Interviewer: A lone aspartate, the site's only acidic residue, sits in a loop just past a helix of this bacterial ATPase. Our binder is an antibody Fv, with heavy (HC) and light (LC) chains each numbered sequentially.

The target: MKIAIPTAQGKLAMHFGHCETFTLIDVADQTITTTEEVQAPPHEPGLLPRWLGEKGVSHIIAGGMGQHAQQLFGNQNINVIVGAPAETASELVTRYLAGDLTTGINLCDH

The starting design: VH: QVQLVQSGAEVKKPGASVKVSCKASGYTFTNSFLHWVRQAPGQGLEWIGEFNQILRKPNYNEKFKSKATMTVDTSTNTAYMELSSLRSEDTAVYYCASHQVGSYPGALVYWGQGTLVTVSS VL: DIQMTQSPSSLSASVGDRVTITCSASSSVSRLYWYQQKPGKAPKLLIYDASKLASGVPSRFSGSGSGTDYTFTISSLQPEDIATYYCQQRRGYTRTFGQGTKVEIK

How do they meet?

Designer: LC Arg31 and Arg90 form salt bridges with that aspartate, target Asp100. HC Phe33 and CDR-H2 cover the helix end, and CDR-H3 follows the loop. Every structure and binding outcome here is computed, with nothing measured.

Interviewer: What comes of HC L34M/L55V/R56G with LC R90K?

Designer: Predicted binding is about unchanged, so the start remains the running best. LC Lys90 keeps the Asp100 salt bridge but loses the hydrogen bond to target Gly99. The shorter HC Val55 gives up target Leu97, while HC Lys57 trades target Gln30 for Asp29. Gains and losses may cancel.

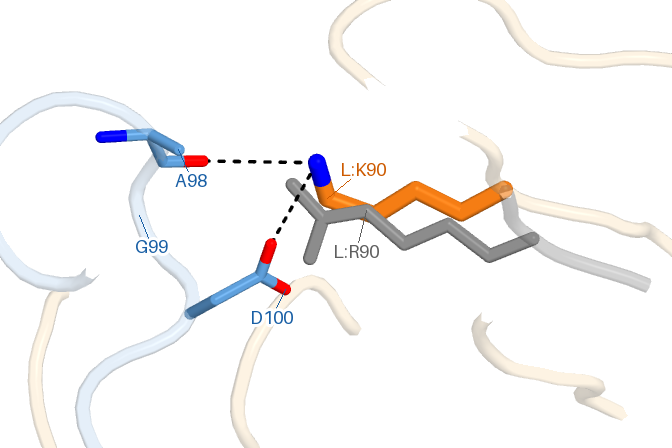
LC R90K beside target Ala98, Gly99 and Asp100, with old side chains gray, new ones orange and the target blue. In every panel, a dashed line is a polar contact in that particular model; some don't hold up in repeat predictions, and the text doesn't count them.

Interviewer: And HC V101L with LC R90S?

Designer: It underperforms badly in silico, with no reliable pose. HC Val101 had rested against target Tyr96, and serine lacks the reach and charge that LC Arg90 offered Asp100. Either change could be responsible.

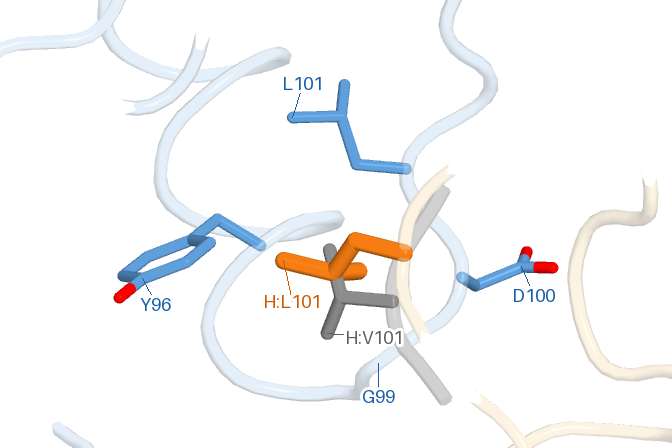
HC V101L near target Tyr96 and Gly99 to Leu101.

Interviewer: How about HC L55Y/G106Y with LC R90Q?

Designer: That is predicted to impair binding severely, and the placement becomes uncertain. Glutamine cannot form the salt bridge, and the tyrosines may crowd target Leu97 and Gly99.

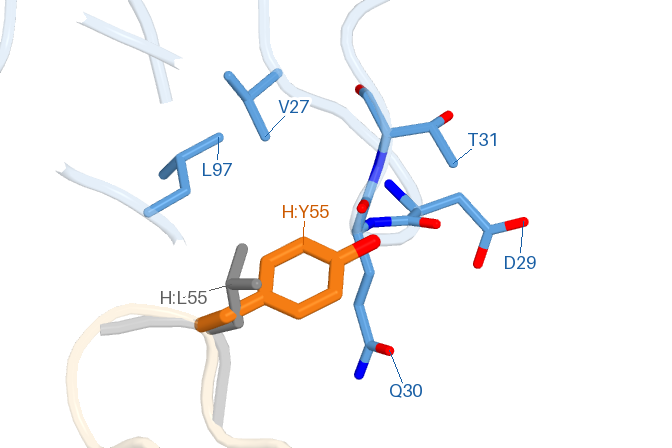
HC L55Y, overlaid on the earlier pose, near target Gln30 and Leu97.

Interviewer: What about HC V101M/P105S with LC R90T?

Designer: This design underperforms in silico. The pose shifts, LC Thr90 has no lasting contact, and HC Met101 leaves target Tyr96. A new hydrogen bond from HC Ser105 to target Thr102 apparently cannot compensate.

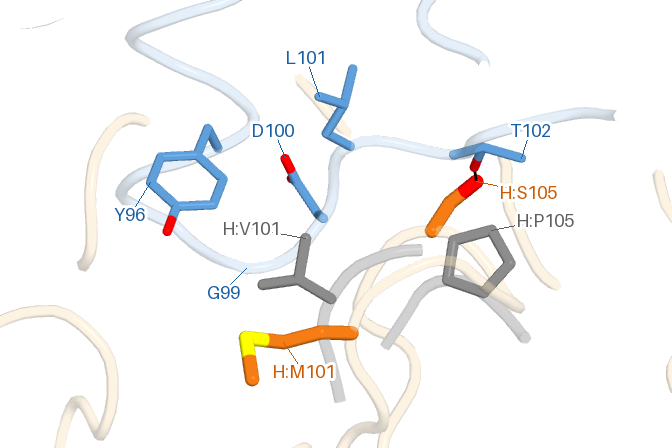
HC P105S/V101M near target Tyr96, Asp100 and Thr102.

Interviewer: Take HC F33H/R56L/G102Y.

Designer: It is predicted to impair binding greatly, leaving no dependable pose. HC Phe33 had covered target Ala98 and Gly99, and HC Gly102 had bonded backbone to backbone with target Leu101. A more polar ring or added bulk could disturb that close fit.

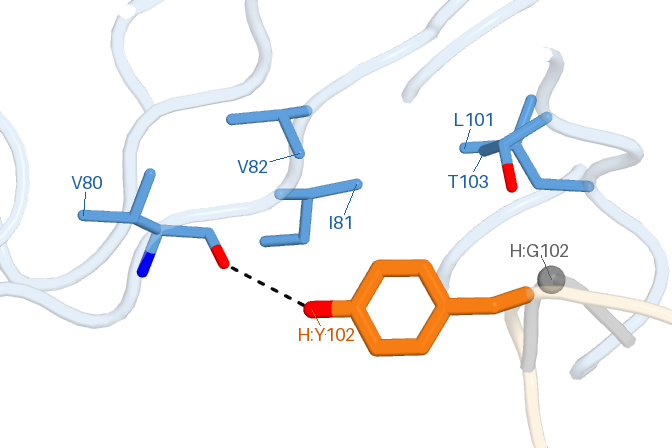
HC G102Y near target Ile81, Leu101 and Thr103.

Interviewer: And HC T28S/S103K?

Designer: The pair outperforms in silico and becomes the running best. Neither old residue had a stable contact, and HC Lys103 only grazes target Thr102 and Thr103, so the contacts hardly explain the gain.

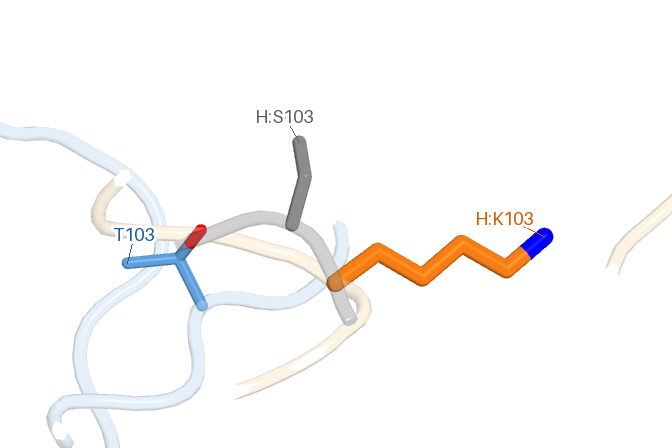
HC S103K beside target Thr103.

Interviewer: What does HC Q53N/R56G with LC R31Y do?

Designer: It ties in silico and is set aside. LC Tyr31 lies against target Asp100 without the salt bridge, and HC His99 loses its hydrogen bond to target Gly99. That salt bridge seems dispensable.

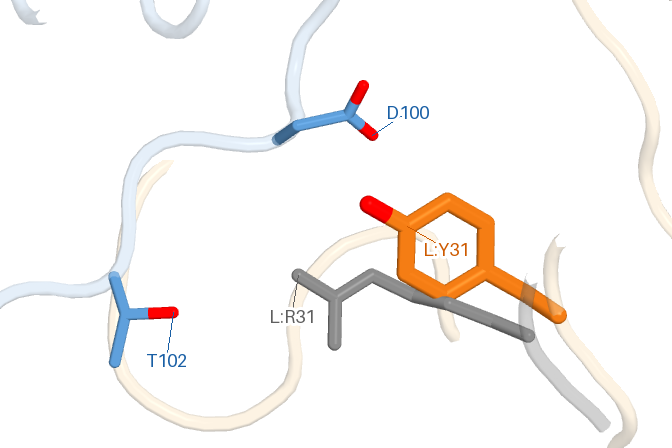
LC R31Y beside target Asp100 and Thr102.

Interviewer: How does HC F33Q/K57L fare?

Designer: It underperforms sharply in silico, with no trustworthy pose. Glutamine removes the ring over target Ala98 and Gly99, and leucine cannot hydrogen-bond to target Gln30 as HC Lys57 did.

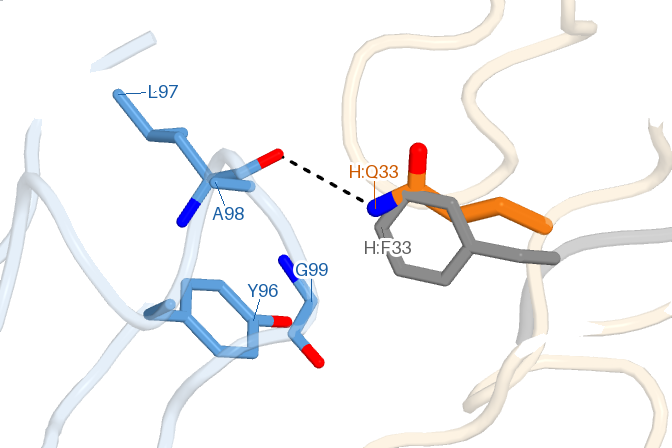
HC F33Q near target Tyr96 to Gly99.

Interviewer: Suppose we make HC L34M/H99F with LC S30E/R31Y.

Designer: That is predicted to improve binding, and all four changes enter the running best. HC Phe99 rests on target Gly99 without histidine's hydrogen bond, and LC Tyr31 rests on Asp100 without arginine's charge. Aromatic faces may suit this exposed loop, though the other two changes, which make no steady contact, could also contribute.

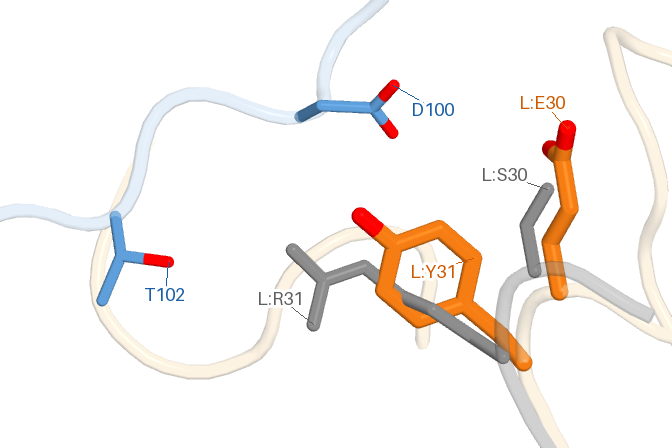
LC R31Y/S30E near target Asp100 and Thr102.

Interviewer: What of HC N31S/F33T/K57T/P105S?

Designer: Those changes are predicted to impair binding heavily, and no clear pose emerges. They remove the HC side chains that hydrogen-bonded to target Tyr96 and Gln30 and covered Ala98, Gly99, Asp100 and Thr102. The small replacements probably fall short.

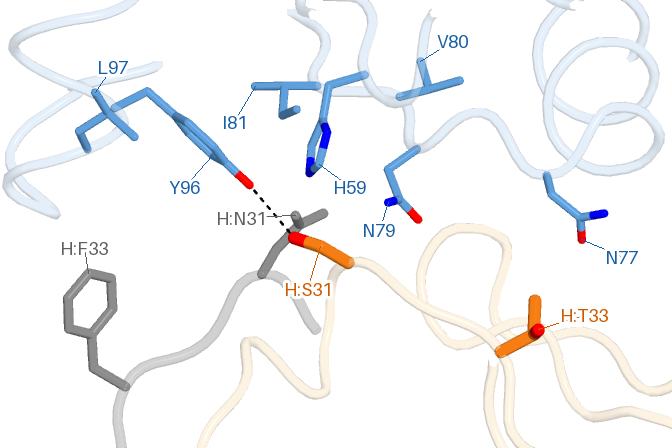
HC N31S/F33T near target Ile81, Tyr96 and Leu97.

Interviewer: And HC Q53N/P105L with LC R90K?

Designer: It outperforms in silico, giving a new running best. HC Leu105 keeps proline's contact with target Asp100 but leaves Thr102. LC Lys90 makes no salt bridge this time and merely brushes target Ala98. Meanwhile, LC Tyr31 gains a hydrogen bond to Asp100 and HC Val101 settles against Gly99. That rearrangement may explain the gain, though no single change can be credited.

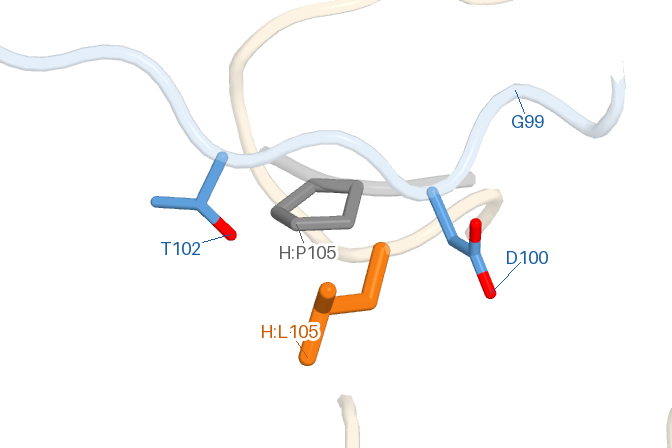
HC P105L near target Gly99, Asp100 and Thr102.

Interviewer: How about HC G102E with LC Y31M?

Designer: In silico it underperforms by a wide margin. The binder sits differently, with the HC Glu102 backbone bonding to target Ala98 instead of Leu101 and Thr103. LC Met31, lacking tyrosine's hydroxyl, moves from target Asp100 to Thr102.

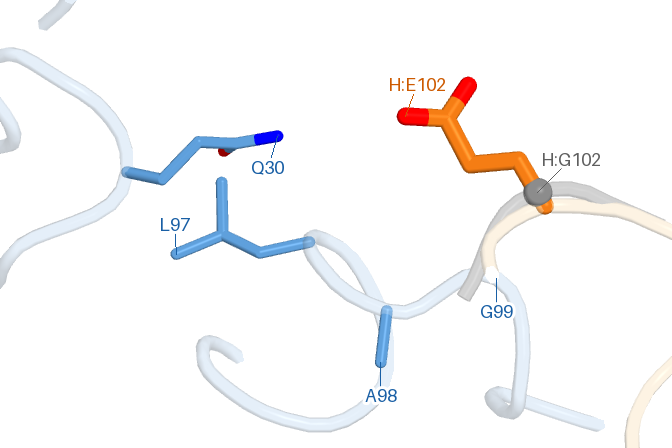
HC G102E, with the old binder overlaid on the new pose, near target Gln30 and Leu97 to Gly99.

Interviewer: Consider HC F33E/V101A/G102R with LC Y31L.

Designer: It is predicted to impair binding drastically, with no credible pose. Charges replace the ring over target Ala98 and the glycine against Leu101. Alanine offers target Tyr96 less surface, and leucine cannot hydrogen-bond to Asp100.

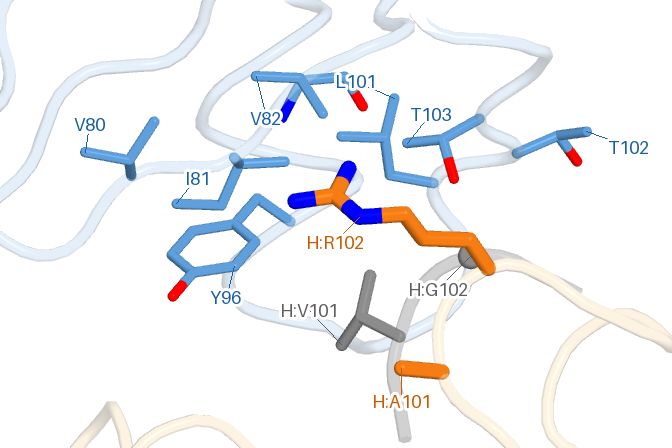
HC G102R/V101A, overlaid on the earlier pose, near target Ile81, Tyr96 and Leu101.

Interviewer: And HC F33N/K57H/G106L with LC Y31W?

Designer: This underperforms severely in silico, and its pose is unresolved. The HC Phe33 ring is gone again, histidine may not reach target Gln30, and the bulkier leucine and tryptophan may crowd Gly99 and Asp100.

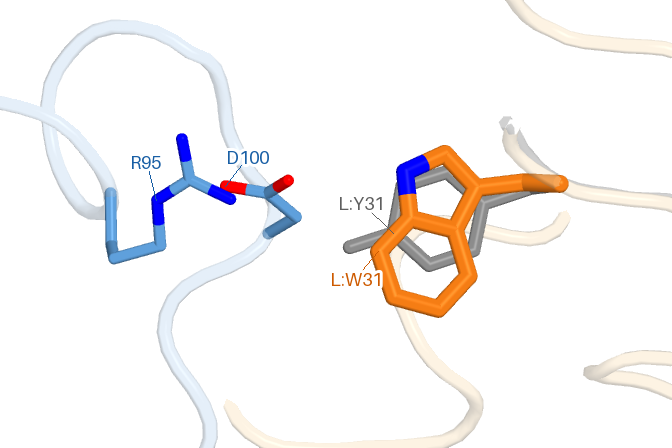
LC Y31W, overlaid on the earlier pose, near target Arg95 and Asp100.

Interviewer: What happens with HC N31D/K57L/K103Q?

Designer: It is predicted to impair binding markedly. HC Asp31 preserves the hydrogen bond to target Tyr96, but HC Leu57 touches Gln30 without one, and HC Gly102 loses its backbone bond to target Thr103. Those losses may matter, as may the more negative charge.

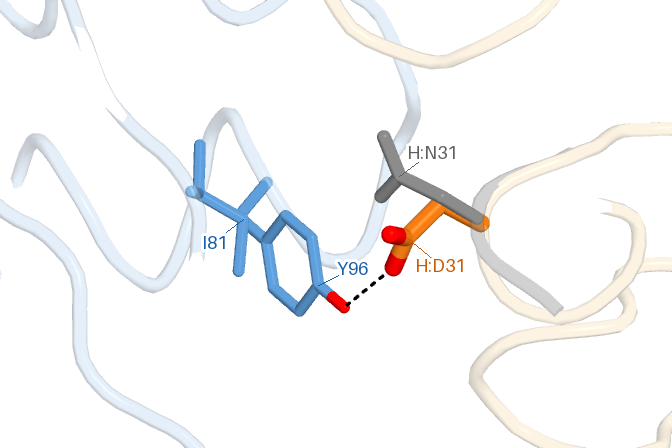
HC N31D near target Ile81 and Tyr96.

Interviewer: How does HC L55I/G102Q/L105F with LC Y31I do?

Designer: It substantially underperforms in silico. HC Gln102 keeps the backbone bonds and adds contact with target Ile81, while HC Phe105 moves to Thr102. However, HC Ile55 leaves target Leu97, and the hydrogen bonds from HC Asn31, HC Lys57 and LC Tyr31 vanish. The new contacts apparently do not make up for that.

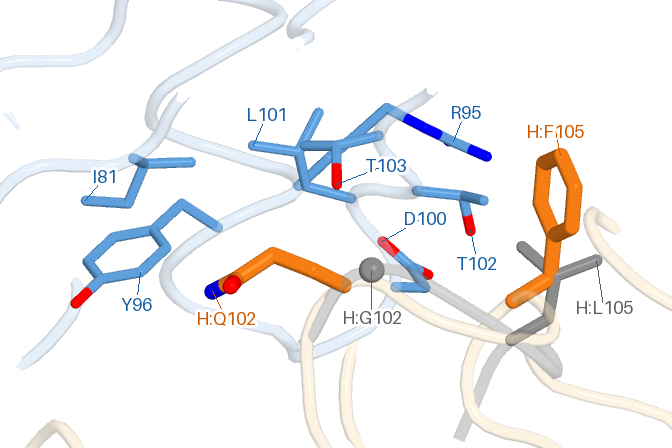
HC G102Q/L105F near target Ile81 and Asp100 to Thr103.

Interviewer: Which design comes out on top?

Designer: The one carrying HC T28S/L34M/Q53N/H99F/S103K/P105L and LC S30E/R31Y/R90K. It far outperforms the start in silico, with a confidently predicted interface.

Its sequence: VH: QVQLVQSGAEVKKPGASVKVSCKASGYSFTNSFMHWVRQAPGQGLEWIGEFNNILRKPNYNEKFKSKATMTVDTSTNTAYMELSSLRSEDTAVYYCASFQVGKYLGALVYWGQGTLVTVSS VL: DIQMTQSPSSLSASVGDRVTITCSASSSVEYLYWYQQKPGKAPKLLIYDASKLASGVPSRFSGSGSGTDYTFTISSLQPEDIATYYCQQKRGYTRTFGQGTKVEIK

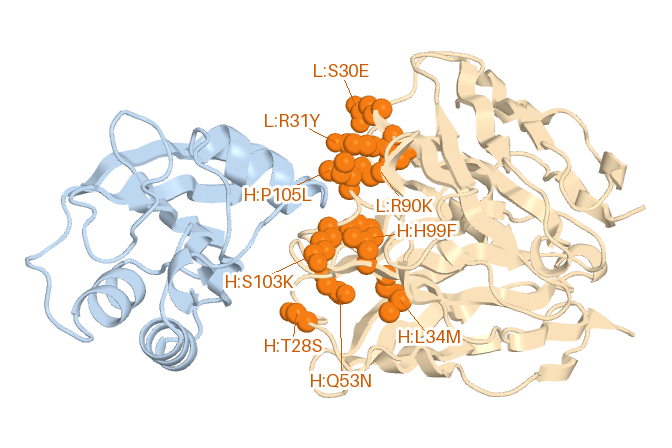
The whole final complex, with the target pale blue, the binder pale orange and changed side chains as orange spheres.

Interviewer: So what does this target want from a binder?

Designer: The predictions favor a close cover over target Tyr96 to Thr103. HC Phe33 and Phe99 supply rings over Ala98 and Gly99, HC Ile54, Leu55 and Val101 provide aliphatic packing around Tyr96 and Leu97, and HC Gly102 pairs with the loop's backbone. Hydrogen bonds run from HC Asn31 to target Tyr96, HC Asn52 to the Leu97 backbone, and HC Lys57 to Gln30. Target Asp100 seems well served by LC Tyr31's hydroxyl and HC Leu105's packing, without a salt bridge.

The predictions disfavor polar replacements for HC Phe33, any side chain at HC Gly102, replacing HC Lys57 or Val101, and neutral residues at LC position 90, where lysine or arginine fares better. These changes always came with others, so each warning is an inference.